Designing a minibinder against a bacterial HicB family protein

The binder covers a mixed surface on this bacterial HicB family protein: acidic side chains at one end, a stretch of strand and loop in the middle, and a partly hydrophobic helix face at the other end. The binder is a helical protein of 64 residues. All structures and binding effects here are computed, so however plausible they look, none is a measurement.

Target sequence: MKKYSINIIYSEEDEGYIATVPEFPGLSAYGETPEEAIEEAQMALKGFIEVFKEDGCKIPAPQTFESYSGQTRLRLPKNLHAKLSKQAEREGVSLNTYMVQLLSENHIKYQIQPFQGITKEKITK

Starting binder: MDIKRRAEEILEQGSEELLADFIREFEELFRRLQETGDPKEKRRLKKEIYRLMNRAQLAIYPSQ

A model of the two together, with the target as the first chain:
């Protein structure tokens, strides 16, 4: 079996651990402990892969750090581009280095303070 | 509950005809989950519900 990463989070609402596998959206598993959640996720993963093979669906390749090049293109408003460039010069770093620093700092900030989404109405009786 | 959110996501992906068995089974398991006061039974039912949701998700995937 290919090596897939398993994400584990604690769910206060379900009072236990939820495991997910990014390559298979919708795959989720519950366990009272992280170990149990991993075991359940591995069982689910085997089932997903088996069905994908039976139906002739392409099995997603595992995502790794090597799956992302680390490169992307970003279009900026001219005024923002100028401001960021000037600040990078003042700090003695490249524009790219300065932008990566800002993204890293703000990414952590938003993980501590999660975005609140729209609450959906219950659909079960 | 994360269970209800996940179930709603499944229902958005498929039709009522495709998911009729899922809907019936989910409602029964969820009713039992709400009724029991036994912590061990709650944990068992949560695992069963997640396993059911995985099977429903698989019923949706092959449409492509």
């Amino acid at each position: 079996m290919k090596k897939y990463s398993i994400n584990i989070i604690y769910s206060e609402e379900d009072e236990g651990y939820i495991a997910t596998v990014p390559e298979f959206p919708g795959l989720s598993a519950y366990g009272e402990t992280p170990e149990e959640a991993i075991e359940e996720a591995q069982m689910a993963l085997k089932g997903f892969i088996e069905v994908f093979k039976e139906d002739g669906c392409k099995i997603p390749a595992p995502q790794t750090f090597e799956s992302y090049s680390g490169q992307t293109r970003l279009r900026l408003p001219k005024n923002l581009h100028a401001k960021l460039s000037k600040q990078a010069e003042r700090e003695g770093v490249s524009l790219n280095t300065y932008m990566v620093q800002l993204l890293s700092e703000n990414h952590i900030k938003y993980q501590i303070q999660p975005f609140q989404g729209i609450t959906k109405e219950k659909i079960t009786k | 509950m994360d269970i209800k959110r996940r179930a709603e996501e499944i229902l958005e992906q498929g039709s009522e005809e495709l998911l009729a068995d899922f809907i019936r089974e989910f409602e029964e398991l969820f009713r039992r989950l709400q009724e029991t006061g036994d912590p061990k039974e709650k944990r068992r039912l949560k695992k069963e519900i997640y396993r059911l949701m995985n099977r429903a998700q698989l019923a949706i995937y092959p449409s492509q």

Every swap is in the binder, and each candidate is built on and compared with the best design so far.

1. E12Y with Y50E scores far below the starting design, with no reliable pose. Binder E12 has no steady contact, whereas Y50 hydrogen-bonds to target D14 and rests on I18, S28, A29 and Y30. Putting a negative charge on that patch, near D14, is the likelier problem.

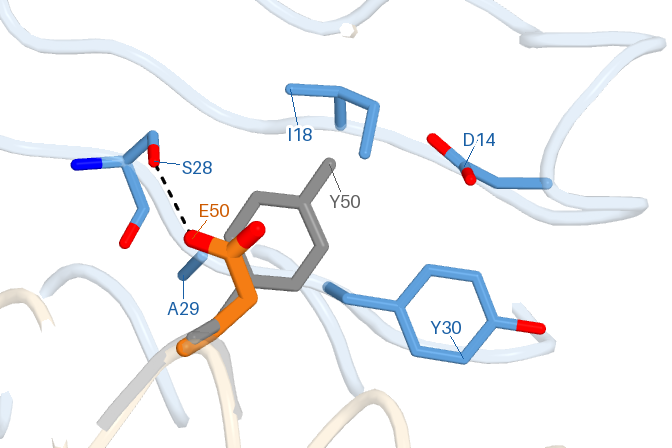
Y50E beside target D14, I18, S28, A29 and Y30, with the old side chain gray, the new one orange and the target's residues blue. The close-ups each come from a single predicted structure, whose polar contacts are dashed; the text goes by what most predictions agree on, which may be fewer bonds.

2. M1L with K47E is predicted to diminish binding greatly, and the complex cannot be modelled with confidence. Binder M1 bonds to target E13 through its backbone, which leucine could also do. K47 lies against target E36 and E40, forming a salt bridge with E36, so reversing its charge probably causes repulsion.

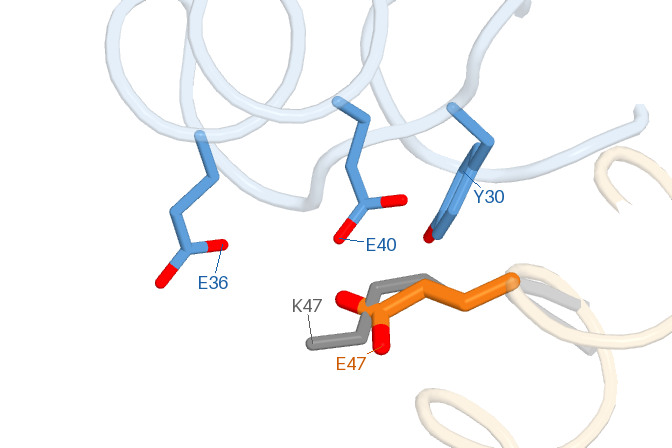
K47E with target Y30, E36 and E40.

3. R6W with K46R scores below the starting design. Binder R46 keeps everything lysine does: a hydrogen bond to the target D14 backbone, packing on D14 and Y30, and a salt bridge with E15. W6 trades a hydrogen bond and packing at target G26 for packing on S28, making it the stronger suspect.

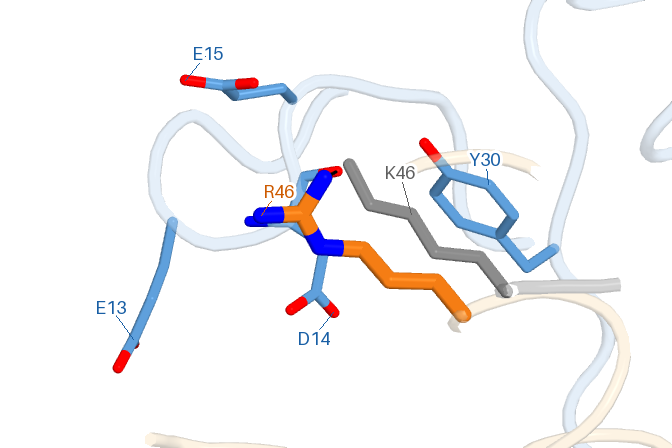
K46R with target E13, D14, E15 and Y30.

4. Pairing K4N with R51K is predicted to diminish binding. Binder position 4 has no steady contact either way, but R51's salt bridge with target E40 dwindles to a glancing contact, perhaps because lysine is shorter. The binder also shifts, pulling its R6 off target G26 and loosening K47 from E40.

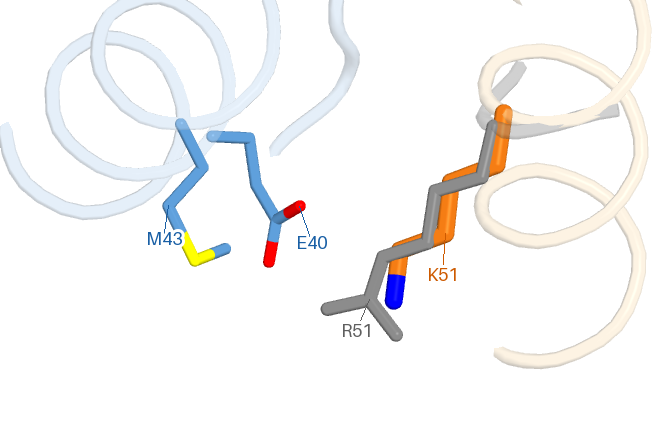
R51K with target E40 and M43.

5. R43F with P62A is predicted to boost binding, and this becomes the best design so far. Binder F43 gives up a salt bridge with target E32 but packs on both E32 and Y30, while A62 only grazes target D55, where proline packs. The binder's first two residues also lose hydrogen bonds. Added aromatic packing could explain the gain, though neither swap is tested alone.

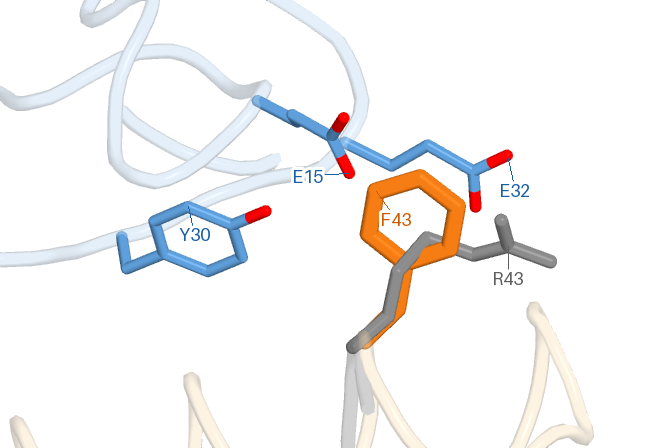
R43F with target E15, Y30 and E32.

6. M1H with I3R scores below the best design so far. Binder R3 forms salt bridges with target E13 and D14, and H1, like methionine, hardly engages. Meanwhile, binder R6 loses target G26 and D2 stops packing on E13. Exposed salt bridges compete with water and may not repay those losses.

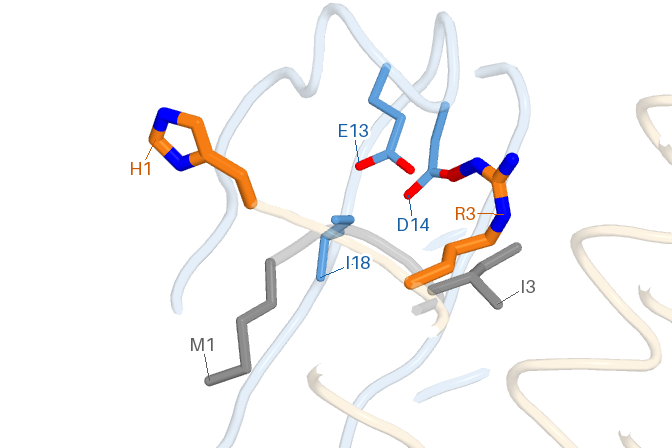
I3R and M1H with target E13, D14 and I18.

7. F43I with Y61M leaves predicted binding about level and is not kept. Binder I43 retains target E32 but loses Y30. M61 drops tyrosine's hydrogen bond to the target P25 backbone and packs on V51 and F52 instead of F48 and F52. The pose shifts, and new hydrogen bonds from binder M1 and D2 may offset the losses.

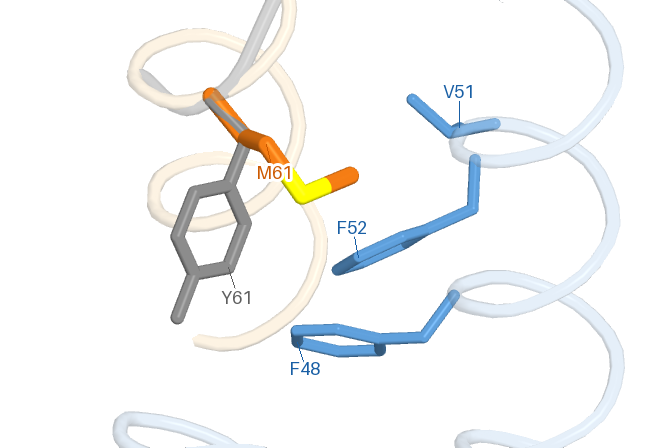
Y61M with target F48, V51 and F52, the old binder laid onto the new pose.

8. With F43Y and Y61W, the candidate scores below the best design so far. Binder Y43 packs on target Y30 and E32 just as phenylalanine does. W61 keeps only target F52, losing F48 and the bond to P25, which suggests the larger ring fits this spot poorly.

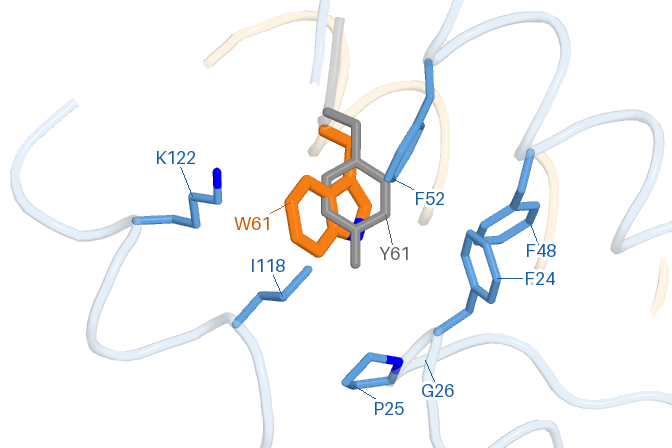
Y61W with target residues including P25, G26, F48 and F52.

9. K46L with N54H is predicted to diminish binding sharply and yields no dependable pose. Leucine cannot reproduce binder K46's salt bridge to target E15 or a side-chain bond to the D14 backbone. Histidine may be too bulky where N54 bonds to the target S28 backbone and packs on F48. Either could be responsible.

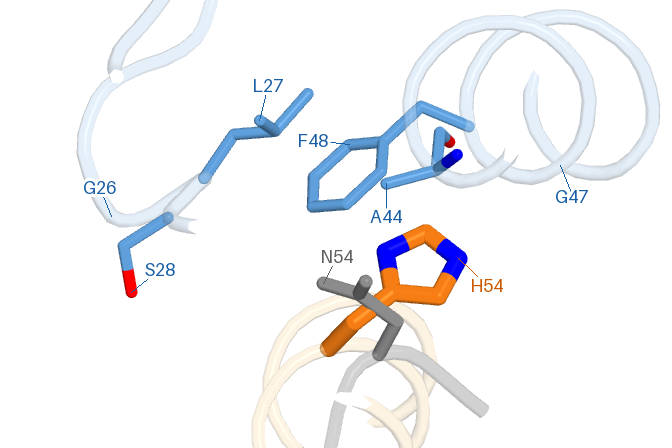
N54H with target G26, L27, S28, A44, G47 and F48.

10. The candidate carrying F43L and Q57L scores below the best design so far. Binder L43 still meets target Y30 and E32, and L57 still meets G26 and F48, so these contacts don't explain the drop. The pose does shift, easing binder K46 off target D14 and bringing D2 near that like charge.

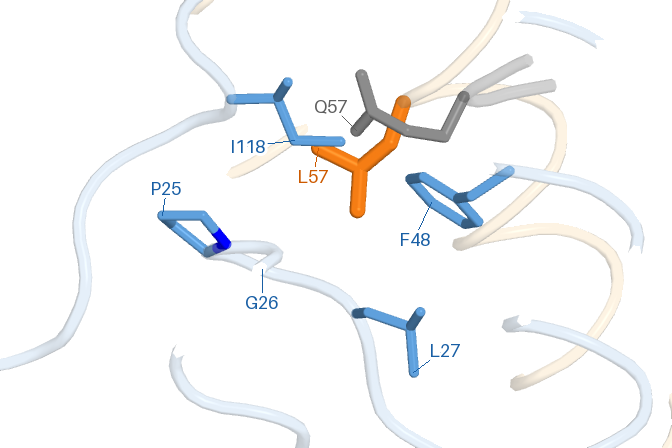
Q57L with target P25, G26, L27, F48 and I118.

11. A large loss of binding is predicted for E8D with K46W. Binder position 8 makes no steady contact. W46 still packs on target D14 and Y30 but loses the backbone hydrogen bond and the E15 salt bridge, and the shifted binder lets go of target G26 at R6. Packing alone seems insufficient at position 46.

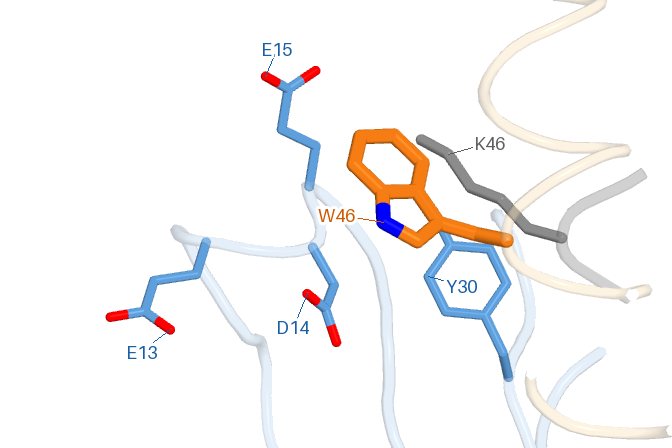
K46W with target E13, D14, E15 and Y30.

12. R6E with L58V is predicted to diminish binding. Binder E6 hydrogen-bonds to target S28 instead of G26, while V58 keeps leucine's partners, target F48 and V51. Extra negative charge near an acidic surface, or a smaller side chain covering less of the hydrophobic patch, could each cost something.

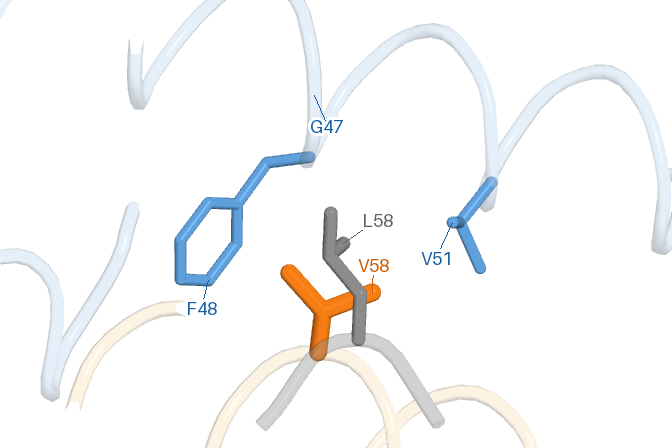
L58V with target G47, F48 and V51.

13. F43E with N54F scores far below the best design so far. Binder E43 gains a hydrogen bond to target Y30 but sits close to the like-charged E32. F54 adds packing on target A44 alongside F48 but loses the bond to the S28 backbone. Repulsion and an unpartnered backbone group are both plausible penalties.

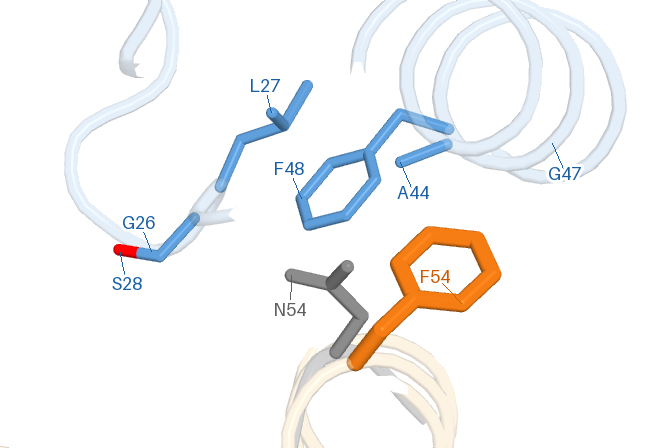
N54F with target G26, L27, S28, A44, G47 and F48.

14. K46R with Y50V scores above the best design so far and takes its place. Binder R46 preserves lysine's contacts. V50 gives up target D14 and I18 but stays on S28, A29 and Y30. Binder I3 now reaches target Y30, F43 reaches E15, and R6 moves from G26 to hydrogen-bond with S28. The smaller valine may let its neighbours settle closer.

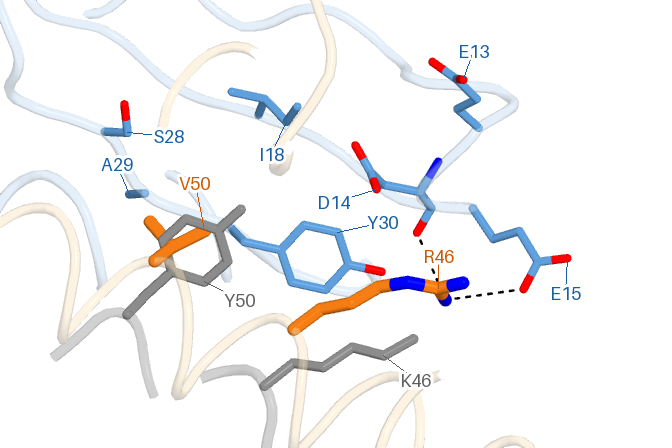
Y50V and K46R with target E13, D14, E15, I18, S28, A29 and Y30.

15. Q34R with V50Y is predicted to diminish binding. Binder position 34 has no steady contact. Y50 recovers target D14 and I18, but binder I3 loses target Y30 and R6 loses its bond to S28. This supports valine's role in the previous gain, although Q34R keeps it from being a clean test.

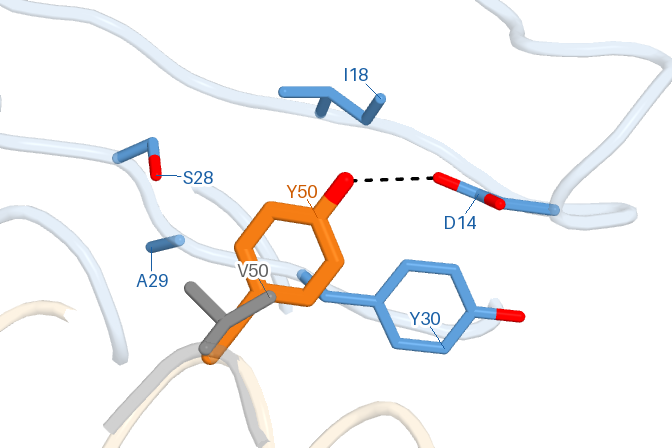
V50Y with target D14, I18, S28, A29 and Y30.

16. Together, K47R and A62L score below the best design so far. Binder R47 stays on target E40 but loses the E36 salt bridge, while L62 adds packing on target V51 and D55. Binder I3 and R6 also lose their links to target Y30 and S28, so the added bulk apparently fails to compensate.

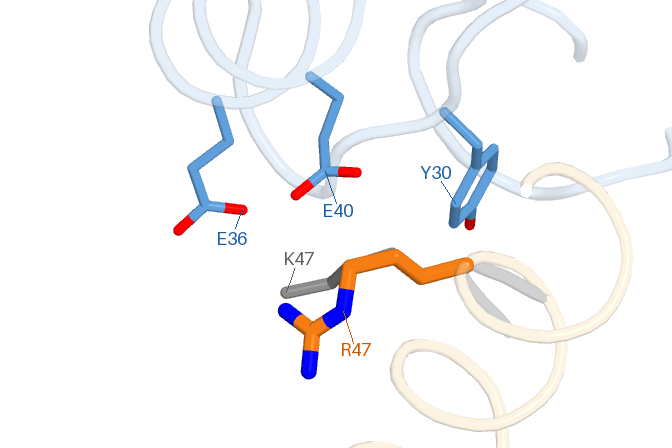
K47R with target Y30, E36 and E40.

17. D2E with K47R scores about even with the best design so far and is not carried forward. Binder R47 again loses target E36. E2 replaces aspartate's close, like-charge contact with target E13 by backbone hydrogen bonds to E13 and D14 and packing on I18. The effects may cancel, or both may be small.

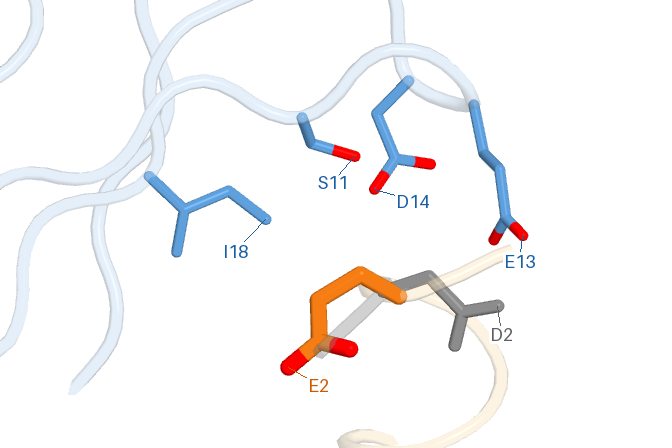
D2E with target S11, E13, D14 and I18.

18. K4E with Y61D is predicted to diminish binding. Binder position 4 still has no steady contact. D61 loses the bond to the target P25 backbone and scarcely reaches F48 and F52, and binder R46 loses its salt bridge to target E15. A short, charged side chain looks ill suited to this aromatic patch.

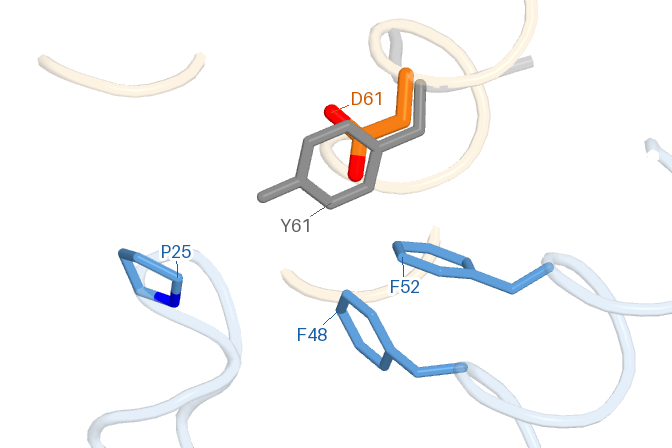
Y61D with target P25, F48 and F52.

The best design overall is candidate 14, carrying R43F, K46R, Y50V and P62A. It scores far above the start, and its interface is modelled with confidence.

Final binder: MDIKRRAEEILEQGSEELLADFIREFEELFRRLQETGDPKEKFRLRKEIVRLMNRAQLAIYASQ

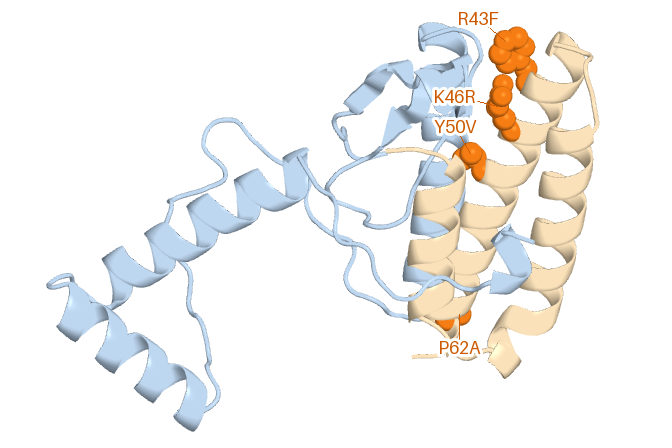
The final complex, with the target pale blue, the binder pale orange and the side chains that differ from the start as orange spheres.

The predictions favor a binder whose third helix carries most of the interface, though paired swaps leave individual contributions uncertain. Facing the target's acidic residues, they favor positive side chains: arginine or lysine at binder 46 for E15, lysine at 47 for E36, and arginine at 51 for E40. Around target Y30, they favor phenylalanine at binder 43 and a compact valine at 50, supported by I3 and R6 from the first helix.

Toward the hydrophobic end, the favored binder keeps N54 bonded to the target S28 backbone, Q57 against G26 and F48, and L58 on F48 and V51. Binder Y61 both packs on target F48 and F52 and bonds to the P25 backbone, although methionine there is tolerated in one pairing. The predictions argue against acids at binder 43, 47, 50 and 61, hydrophobic replacements at 46, and rings at 54.